Interviewer: The target is a C1q domain-containing protein from the Bacillus cereus group, possibly just one domain of it: MIQSAFRATINQSQTIGTTFTKVLFPQELFDLNNEYNPATSTFVPAQRGVYLVQATISITQSGATTSGTNLEIWVNGNAVAVETESVPIDAPLVNTITVSAILSLFGGNTVEIFAFNLPVSLNTLKDIAFVHFEAARFPSPTE

The starting design is a 77-residue minibinder: ESELSKAVKQLVKNQIERLKKHKGGDEPNLESVYKRLKNFLKKFFKKTGPKGFEEVLKDFEKIFRKEAKKKGFSFFQ

Predicted starting complex, target first:
């Protein structure tokens, strides 16, 4: 029985810049099929299949200006899912943004999370509740 | 030049450079980058009012086409 799933987080705040920034999740909670590389924060499925892929980040507000955050799932360097949140200057101190997709992937595909903030860089929170990246394979053809 | 305009210009340049270096950087990927950035700016702009940001959006479209042409991408949009 093929078991393909992972979940990862970060235990330090990360700065998300004003250009596309790879979101890092170096703290692996589990990886059932050794498909997640925490050193590169990259998921590489071993088999073709249908996968649920999700990522959440939580961004602290600067309080200095209205800002916007873009969060994307990239497969082989191309965006396949996008979530966008714009936040007024007087918004709550923390905004949580989730991007998710059900994806048809081939073995060896690279899956990464990218984000940017405009007009200024902002910091993520840390810990599993606020920042996480995960995927799981549905029962699906391998061909 | 505003802080937003500078950040948008840098974002555009970085993405087009990445697409040029990527072996699969073709016209569909370029269009995807353009549309995602434009949609982000439109959503951001809706929150801050119409006047100044219409010019930023026009500038974005001009800058994007200029940078894409510099890197050898065609632009049929």
């Amino acid at each position: 029985m093929i078991q393909s799933a992972f979940r990862a987080t970060i235990n330090q705040s990360q700065t998300i810049g004003t250009t596309f920034t790879k979101v890092l999740f170096p703290q692996e909670l589990f990886d059932l099929n050794n498909e997640y590389n925490p050193a590169t924060s990259t998921f590489v499925p071993a088999q073709r299949g249908v996968y649920l892929v999700q990522a959440t980040i939580s961004i602290t507000q600067s309080g200095a200006t209205t800002s916007g955050t873009n969060l994307e799932i990239w497969v082989n360097g191309n965006a396949v899912a996008v979530e966008t949140e714009s936040v007024p200057i007087d918004a709550p101190l923390v905004n949580t943004i989730t991007v998710s997709a059900i994806l048809s992937l081939f073995g060896g595909n690279t899956v990464e999370i990218f984000a940017f903030n405009l007009p200024v860089s902002l910091n993520t929170l840390k810990d599993i509740a606020f920042v996480h990246f995960e995927a799981a394979r549905f029962p699906s053809p391998t061909e | 030049e505003s802080e937003l305009s500078k950040a948008v210009k840098q974002l555009v340049k970085n993405q087009i450079e990445r697409l040029k270096k990527h072996k699969g950087g073709d016209e569909p990927n370029l269009e995807s980058v353009y549309k995602r950035l434009k949609n982000f700016l439109k959503k951001f702009f809706k929150k801050t009012g119409p006047k100044g940001f219409e010019e930023v959006l026009k500038d974005f479209e001009k800058i994007f086409r200029k940078e894409a042409k510099k890197k050898g991408f065609s632009f049929f949009q």

Where does it sit?

Designer: Its first two helices lie across the target's strands and neighbouring loops. There, hydrophobic Phe20, Phe116 and Leu118 sit among polar target residues such as Thr19, Thr66 and Glu72. All structures and binding effects here are computed rather than measured.

Interviewer: Call the best design so far the template. Evaluate N14F, R36K, L37P and K43S together against it.

Designer: The variant probably underperforms it by far, and has no reliable placement on the target. In the template, binder Arg36 forms a salt bridge with target Glu72, and binder Leu37 rests on target Phe20 and Phe116. Proline may disrupt the second helix, but its effect is not isolated.

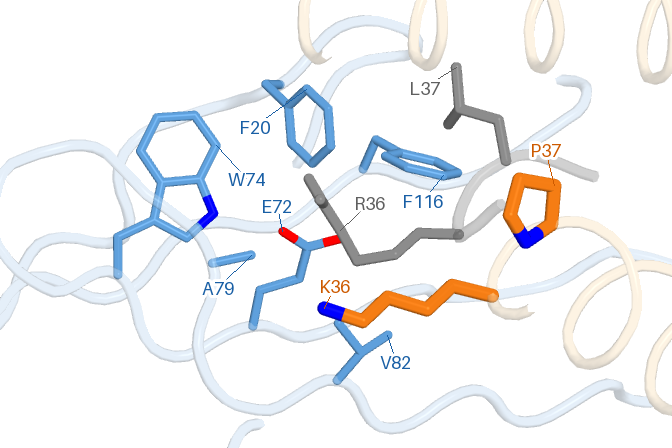
R36K and L37P near target Phe20, Glu72 and Phe116, with old side chains gray, new ones orange and target residues blue. Dashes in these pictures mark polar contacts in a single prediction; only those that persist from model to model count as bonds in the text.

Interviewer: Might you tell me whether H22T with F40W weakens binding?

Designer: Yes, predicted binding is far weaker, with no dependable pose. Binder His22 has no steady contact, whereas Phe40 nestles against target Gly68, Thr69, Asn70, Thr84, Phe116 and Leu118. Tryptophan may be too bulky for that space.

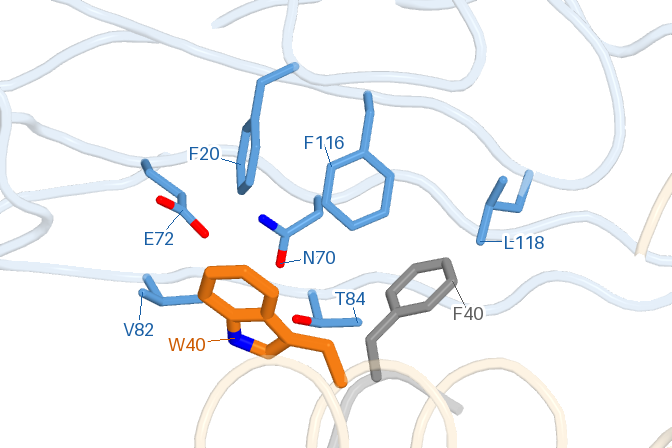
F40W near target Asn70, Thr84, Phe116 and Leu118.

Interviewer: How does V8T with Q15E stack up against the template?

Designer: Ahead of it in the predictions, so this becomes the template. In the first helix, Thr8 grazes target Leu118 as valine does, and Glu15 lies against target Phe20 as glutamine does. These unchanged contacts don't explain the gain.

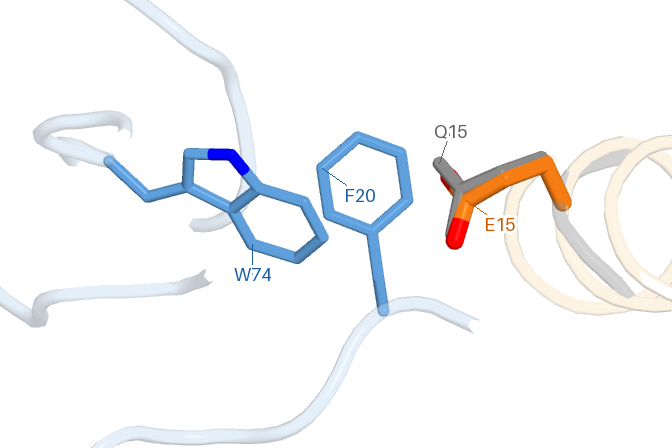
Q15E beside target Phe20 and Trp74.

Interviewer: Rate L11H with F40H.

Designer: Most likely harmful, so the template stays. Both histidines keep the old packing partners and add backbone hydrogen bonds, His11 to target Thr18 and His40 to target Gly68. Elsewhere, the losses include binder Arg18's hydrogen bond to target Gly77. The new bonds may not repay the cost of burying polar rings against target Phe116 and its hydrophobic neighbours.

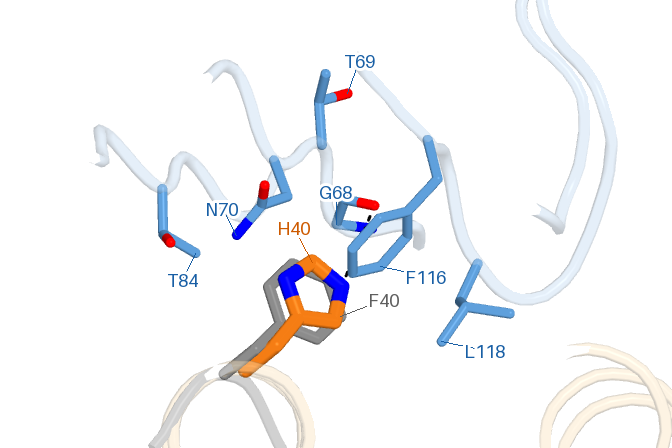
F40H among target Gly68, Asn70, Phe116 and Leu118.

Interviewer: Do E15W and H22Q make this a weaker binder?

Designer: Yes, far weaker by prediction, and its placement becomes uncertain. The template's Glu15 touches target Phe20, while its His22 now hydrogen-bonds to the backbone of target Asn76 and touches Gly77. Crowding by tryptophan or loss of the histidine's contacts could be responsible.

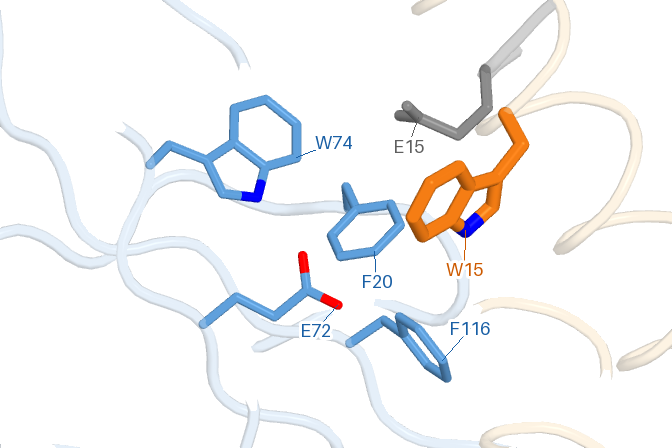
E15W, laid onto the earlier design's pose, near target Phe20, Glu72, Trp74 and Phe116.

Interviewer: Evaluate how F44Y with P50E affects binding.

Designer: The variant probably outperforms the template, and both mutations carry forward. In the second helix, Tyr44 keeps target Thr66, Ser67 and Gly68, and trades Leu118 for Ser86 and Pro119. In the following binder loop, Glu50 touches and hydrogen-bonds to target Thr66, where proline has no steady contact. Binder Asn29, Lys43 and Lys47 also gain contacts. Either mutation could be contributing.

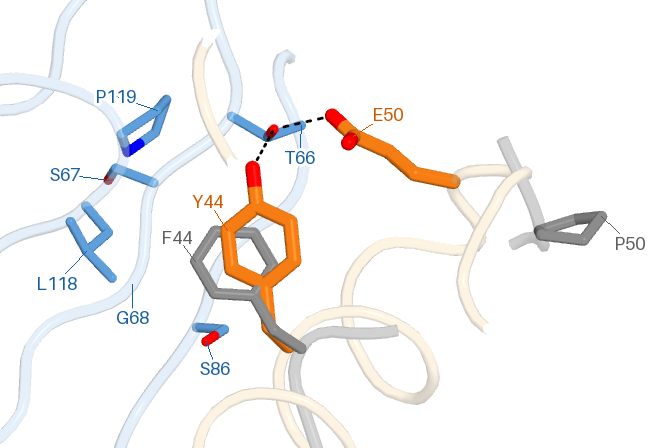
F44Y and P50E near target Thr66, Ser86, Leu118 and Pro119.

Interviewer: I wonder whether R18H with G24H weakens binding.

Designer: Yes, it is expected to. Binder Arg18 lies against target Trp74 and hydrogen-bonds to the backbone of Gly77. Histidine keeps neither contact, plausibly because it is too short. In the binder's loop, His24 also loses glycine's faint touch on target Asn78.

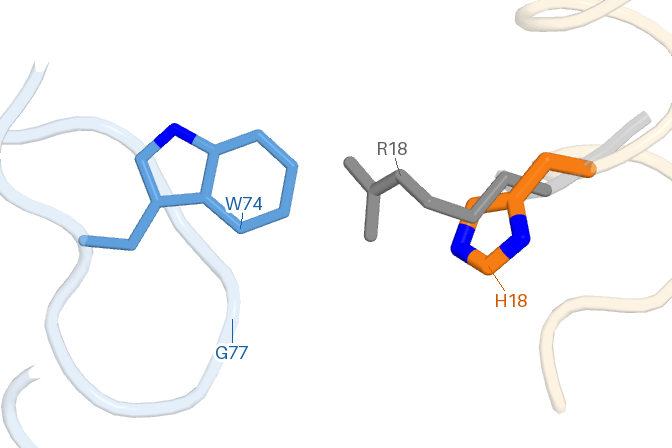
R18H beside target Trp74 and Gly77.

Interviewer: How does Q10R with N39D compare with the template?

Designer: Roughly level in predicted binding, so neither is kept. Binder Gln10 only brushes target Thr19, while arginine packs there and hydrogen-bonds to target Thr18. However, binder Asp39 loses a marginal contact with target Thr84, and binder Lys43 loses its hydrogen bond to that residue's backbone. The gains and losses may cancel.

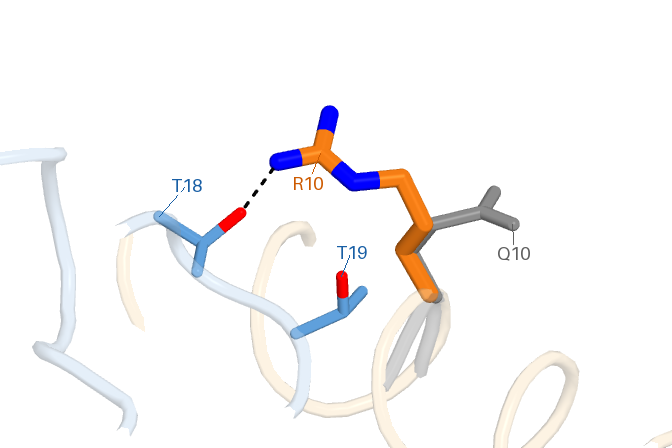
Q10R beside target Thr18 and Thr19.

Interviewer: Rate the combination of L4A, A7L, L11M and K43R.

Designer: Most likely very harmful, with no trustworthy pose. In the template's first helix, Leu4 covers target Leu118 and Pro119, Ala7 meets target Thr18, and Leu11 contacts target Thr19, Phe20, Phe116 and Leu118. Resizing these side chains may spoil a close fit even though all stay nonpolar. Replacing binder Lys43 could also disturb its bond to target Thr84.

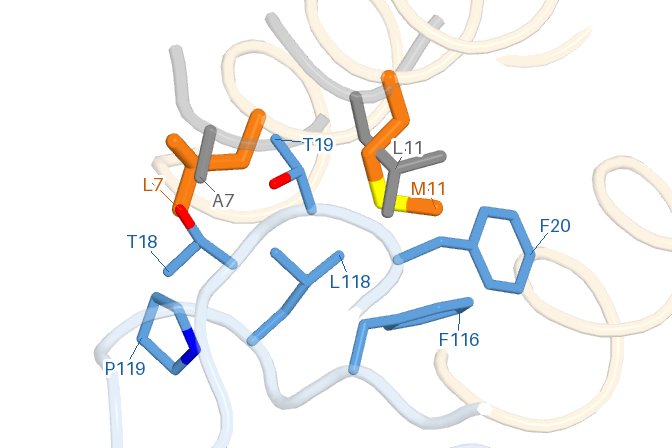
L11M and A7L near target Thr18, Phe20, Phe116 and Leu118.

Interviewer: Does N14A with H22E weaken the binder?

Designer: No, computed binding is about unchanged, and the template stays. Binder Ala14 still meets target Thr19, suggesting that asparagine's amide is dispensable. Binder Glu22 gives up histidine's contact with target Gly77, and binder Lys43 loses its hydrogen bond, at no evident net cost.

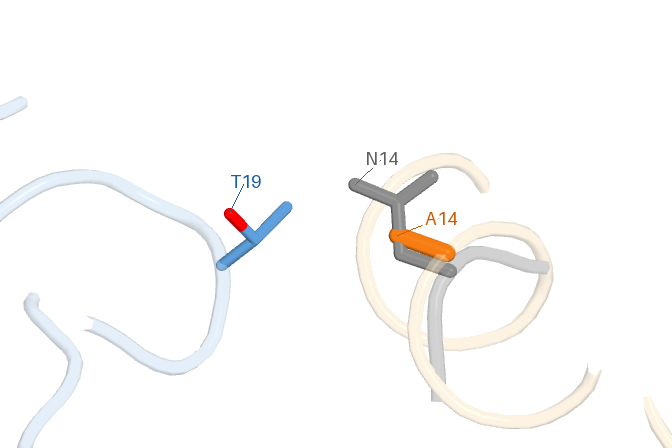
N14A beside target Thr19.

Interviewer: Evaluate Q10N with E50S against the template.

Designer: It probably matches the template and is not adopted. Binder Asn10 skims target Thr19 just as glutamine does. Binder Ser50 loses the hydrogen bond to target Thr66 and scarcely reaches it, while binder Glu3 and Thr48 pick up target Pro119 and Ser86, respectively. That bond seems either minor or replaceable.

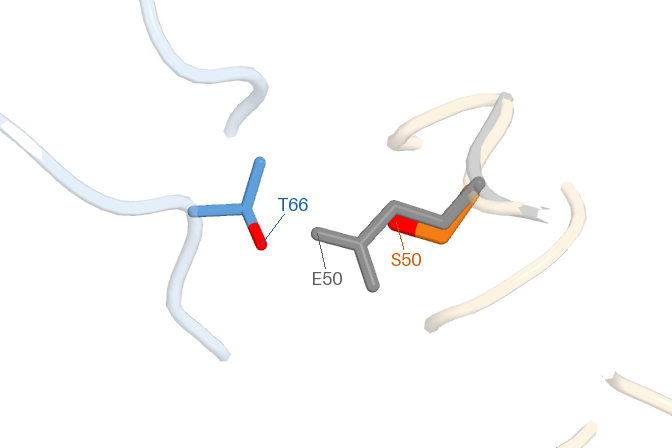
E50S beside target Thr66.

Interviewer: Could you tell me if G24F with T48M makes a weaker binder?

Designer: Yes, weaker as modelled. Binder Phe24 reaches target Asn76 instead of grazing Asn78. At the end of the second helix, Met48 keeps target Thr66 but loses Pro88. Binder Glu50 also lets go of target Thr66, and binder Asn29 loses its hydrogen bond to target Asn78. The larger side chains may be displacing their neighbours.

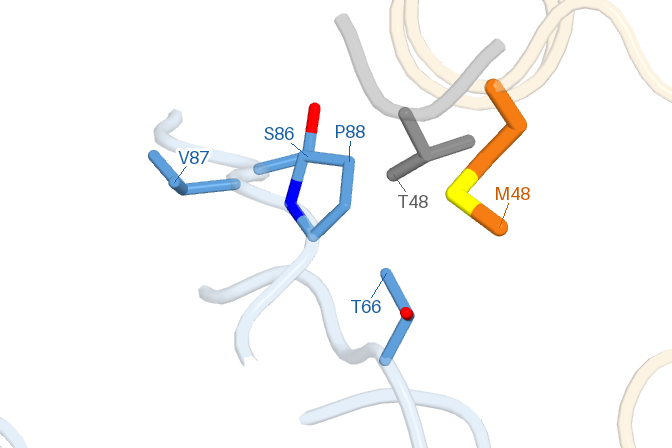
T48M near target Thr66, Ser86, Val87 and Pro88.

Interviewer: How does the variant with A7V, E15K, K47L and E50D stack up?

Designer: Far behind in the predictions, with no clear docking arrangement. Leucine cannot keep binder Lys47's salt bridge to target Glu85, and E15K reverses a charge beside target Phe20. Valine adds bulk by target Thr18, while aspartate shortens the reach to target Thr66. Any of these could matter.

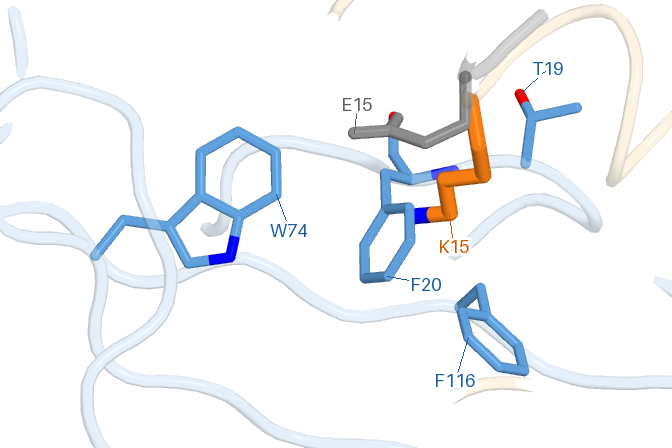
E15K, laid onto the earlier design's pose, near target Thr19, Phe20, Trp74 and Phe116.

Interviewer: Rate Q10E with Y44F.

Designer: Neutral, most likely, so the template stands. Binder Glu10 remains at the fringe of target Thr19. Binder Phe44 keeps target Thr66, Ser67, Gly68 and Ser86 but loses Pro119, which binder Glu3 now touches. This suggests that the ring matters more than tyrosine's hydroxyl.

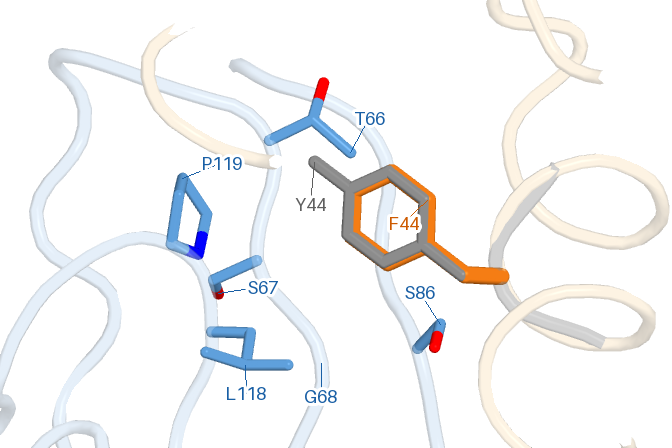
Y44F near target Thr66, Gly68, Ser86 and Pro119.

Interviewer: Does Q10N with E54D weaken binding?

Designer: No, predicted binding is essentially the same, and neither carries forward. Binder position 10 still only brushes target Thr19, and position 54, in the third helix, has no steady target contact with either acid. Both mutations shorten a side chain while preserving its chemistry.

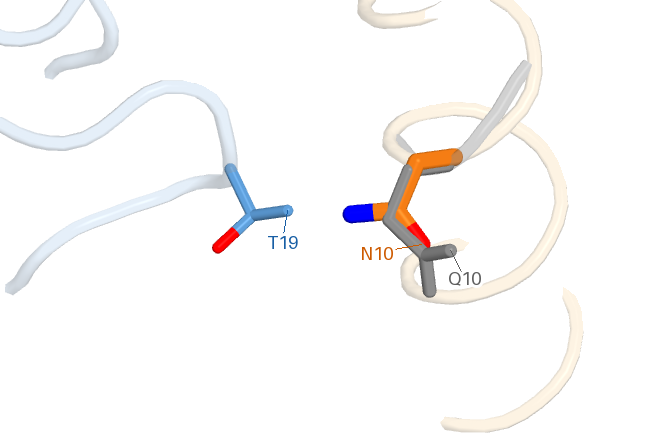
Q10N beside target Thr19.

Interviewer: Evaluate Q10K, N14T, K23F and E31K together.

Designer: The variant probably outperforms the template, and replaces it. At the end of the first helix, Phe23 lies against target Gly77 and Asn78, where lysine has no steady contact. Binder Lys10 meets target Thr19 more fully, Thr14 keeps that same partner, and position 31 remains off the interface. The added packing may explain the gain, though no mutation is isolated.

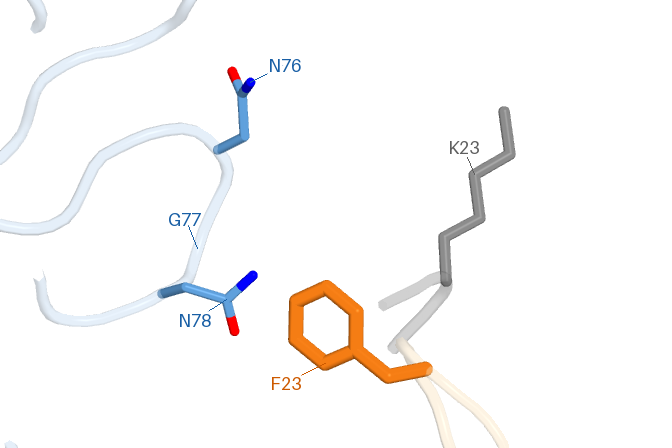
K23F near target Asn76, Gly77 and Asn78.

Interviewer: Which design is best overall?

Designer: That one, which carries V8T, Q10K, N14T, Q15E, K23F, E31K, F44Y and P50E. It is predicted to bind far better than the start, with a confidently modelled interface. Its sequence is: ESELSKATKKLVKTEIERLKKHFGGDEPNLKSVYKRLKNFLKKYFKKTGEKGFEEVLKDFEKIFRKEAKKKGFSFFQ

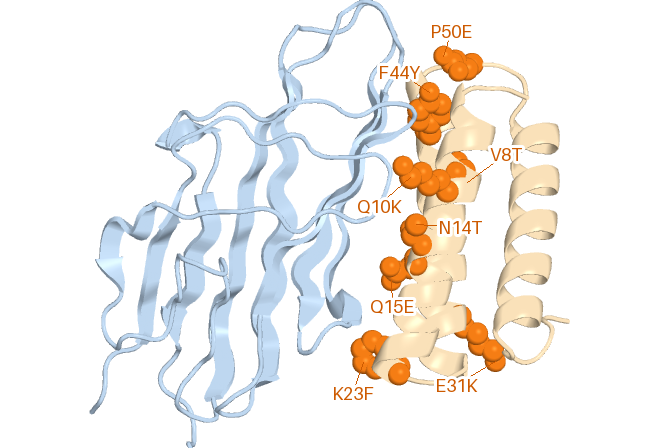
The final complex, with the target pale blue, the binder pale orange and side chains that differ from the start as orange spheres.

Interviewer: What does this target want from a binder?

Designer: The predictions favor a closely fitted hydrophobic centre, with binder Leu4, Leu11, Leu37 and Phe40 covering target Phe20, Phe116 and Leu118, and a small binder Ala7 alongside. Binder position 44 suits either phenylalanine or tyrosine, lying along target Thr66 to Gly68.

Around that centre, they favor long, positive binder side chains: Arg18 reaching target Trp74 and Gly77, Arg36 pairing with target Glu72, and Lys47 with target Glu85. Binder Glu15, Phe23 and Glu50 each belong to an improved variant, though always in company, while positions 10 and 14 tolerate several side chains.

With the caution that every variant combines mutations, the predictions argue against proline within the second helix, histidines in the hydrophobic centre, a shorter side chain at binder position 18, and tryptophan at binder position 15 or 40.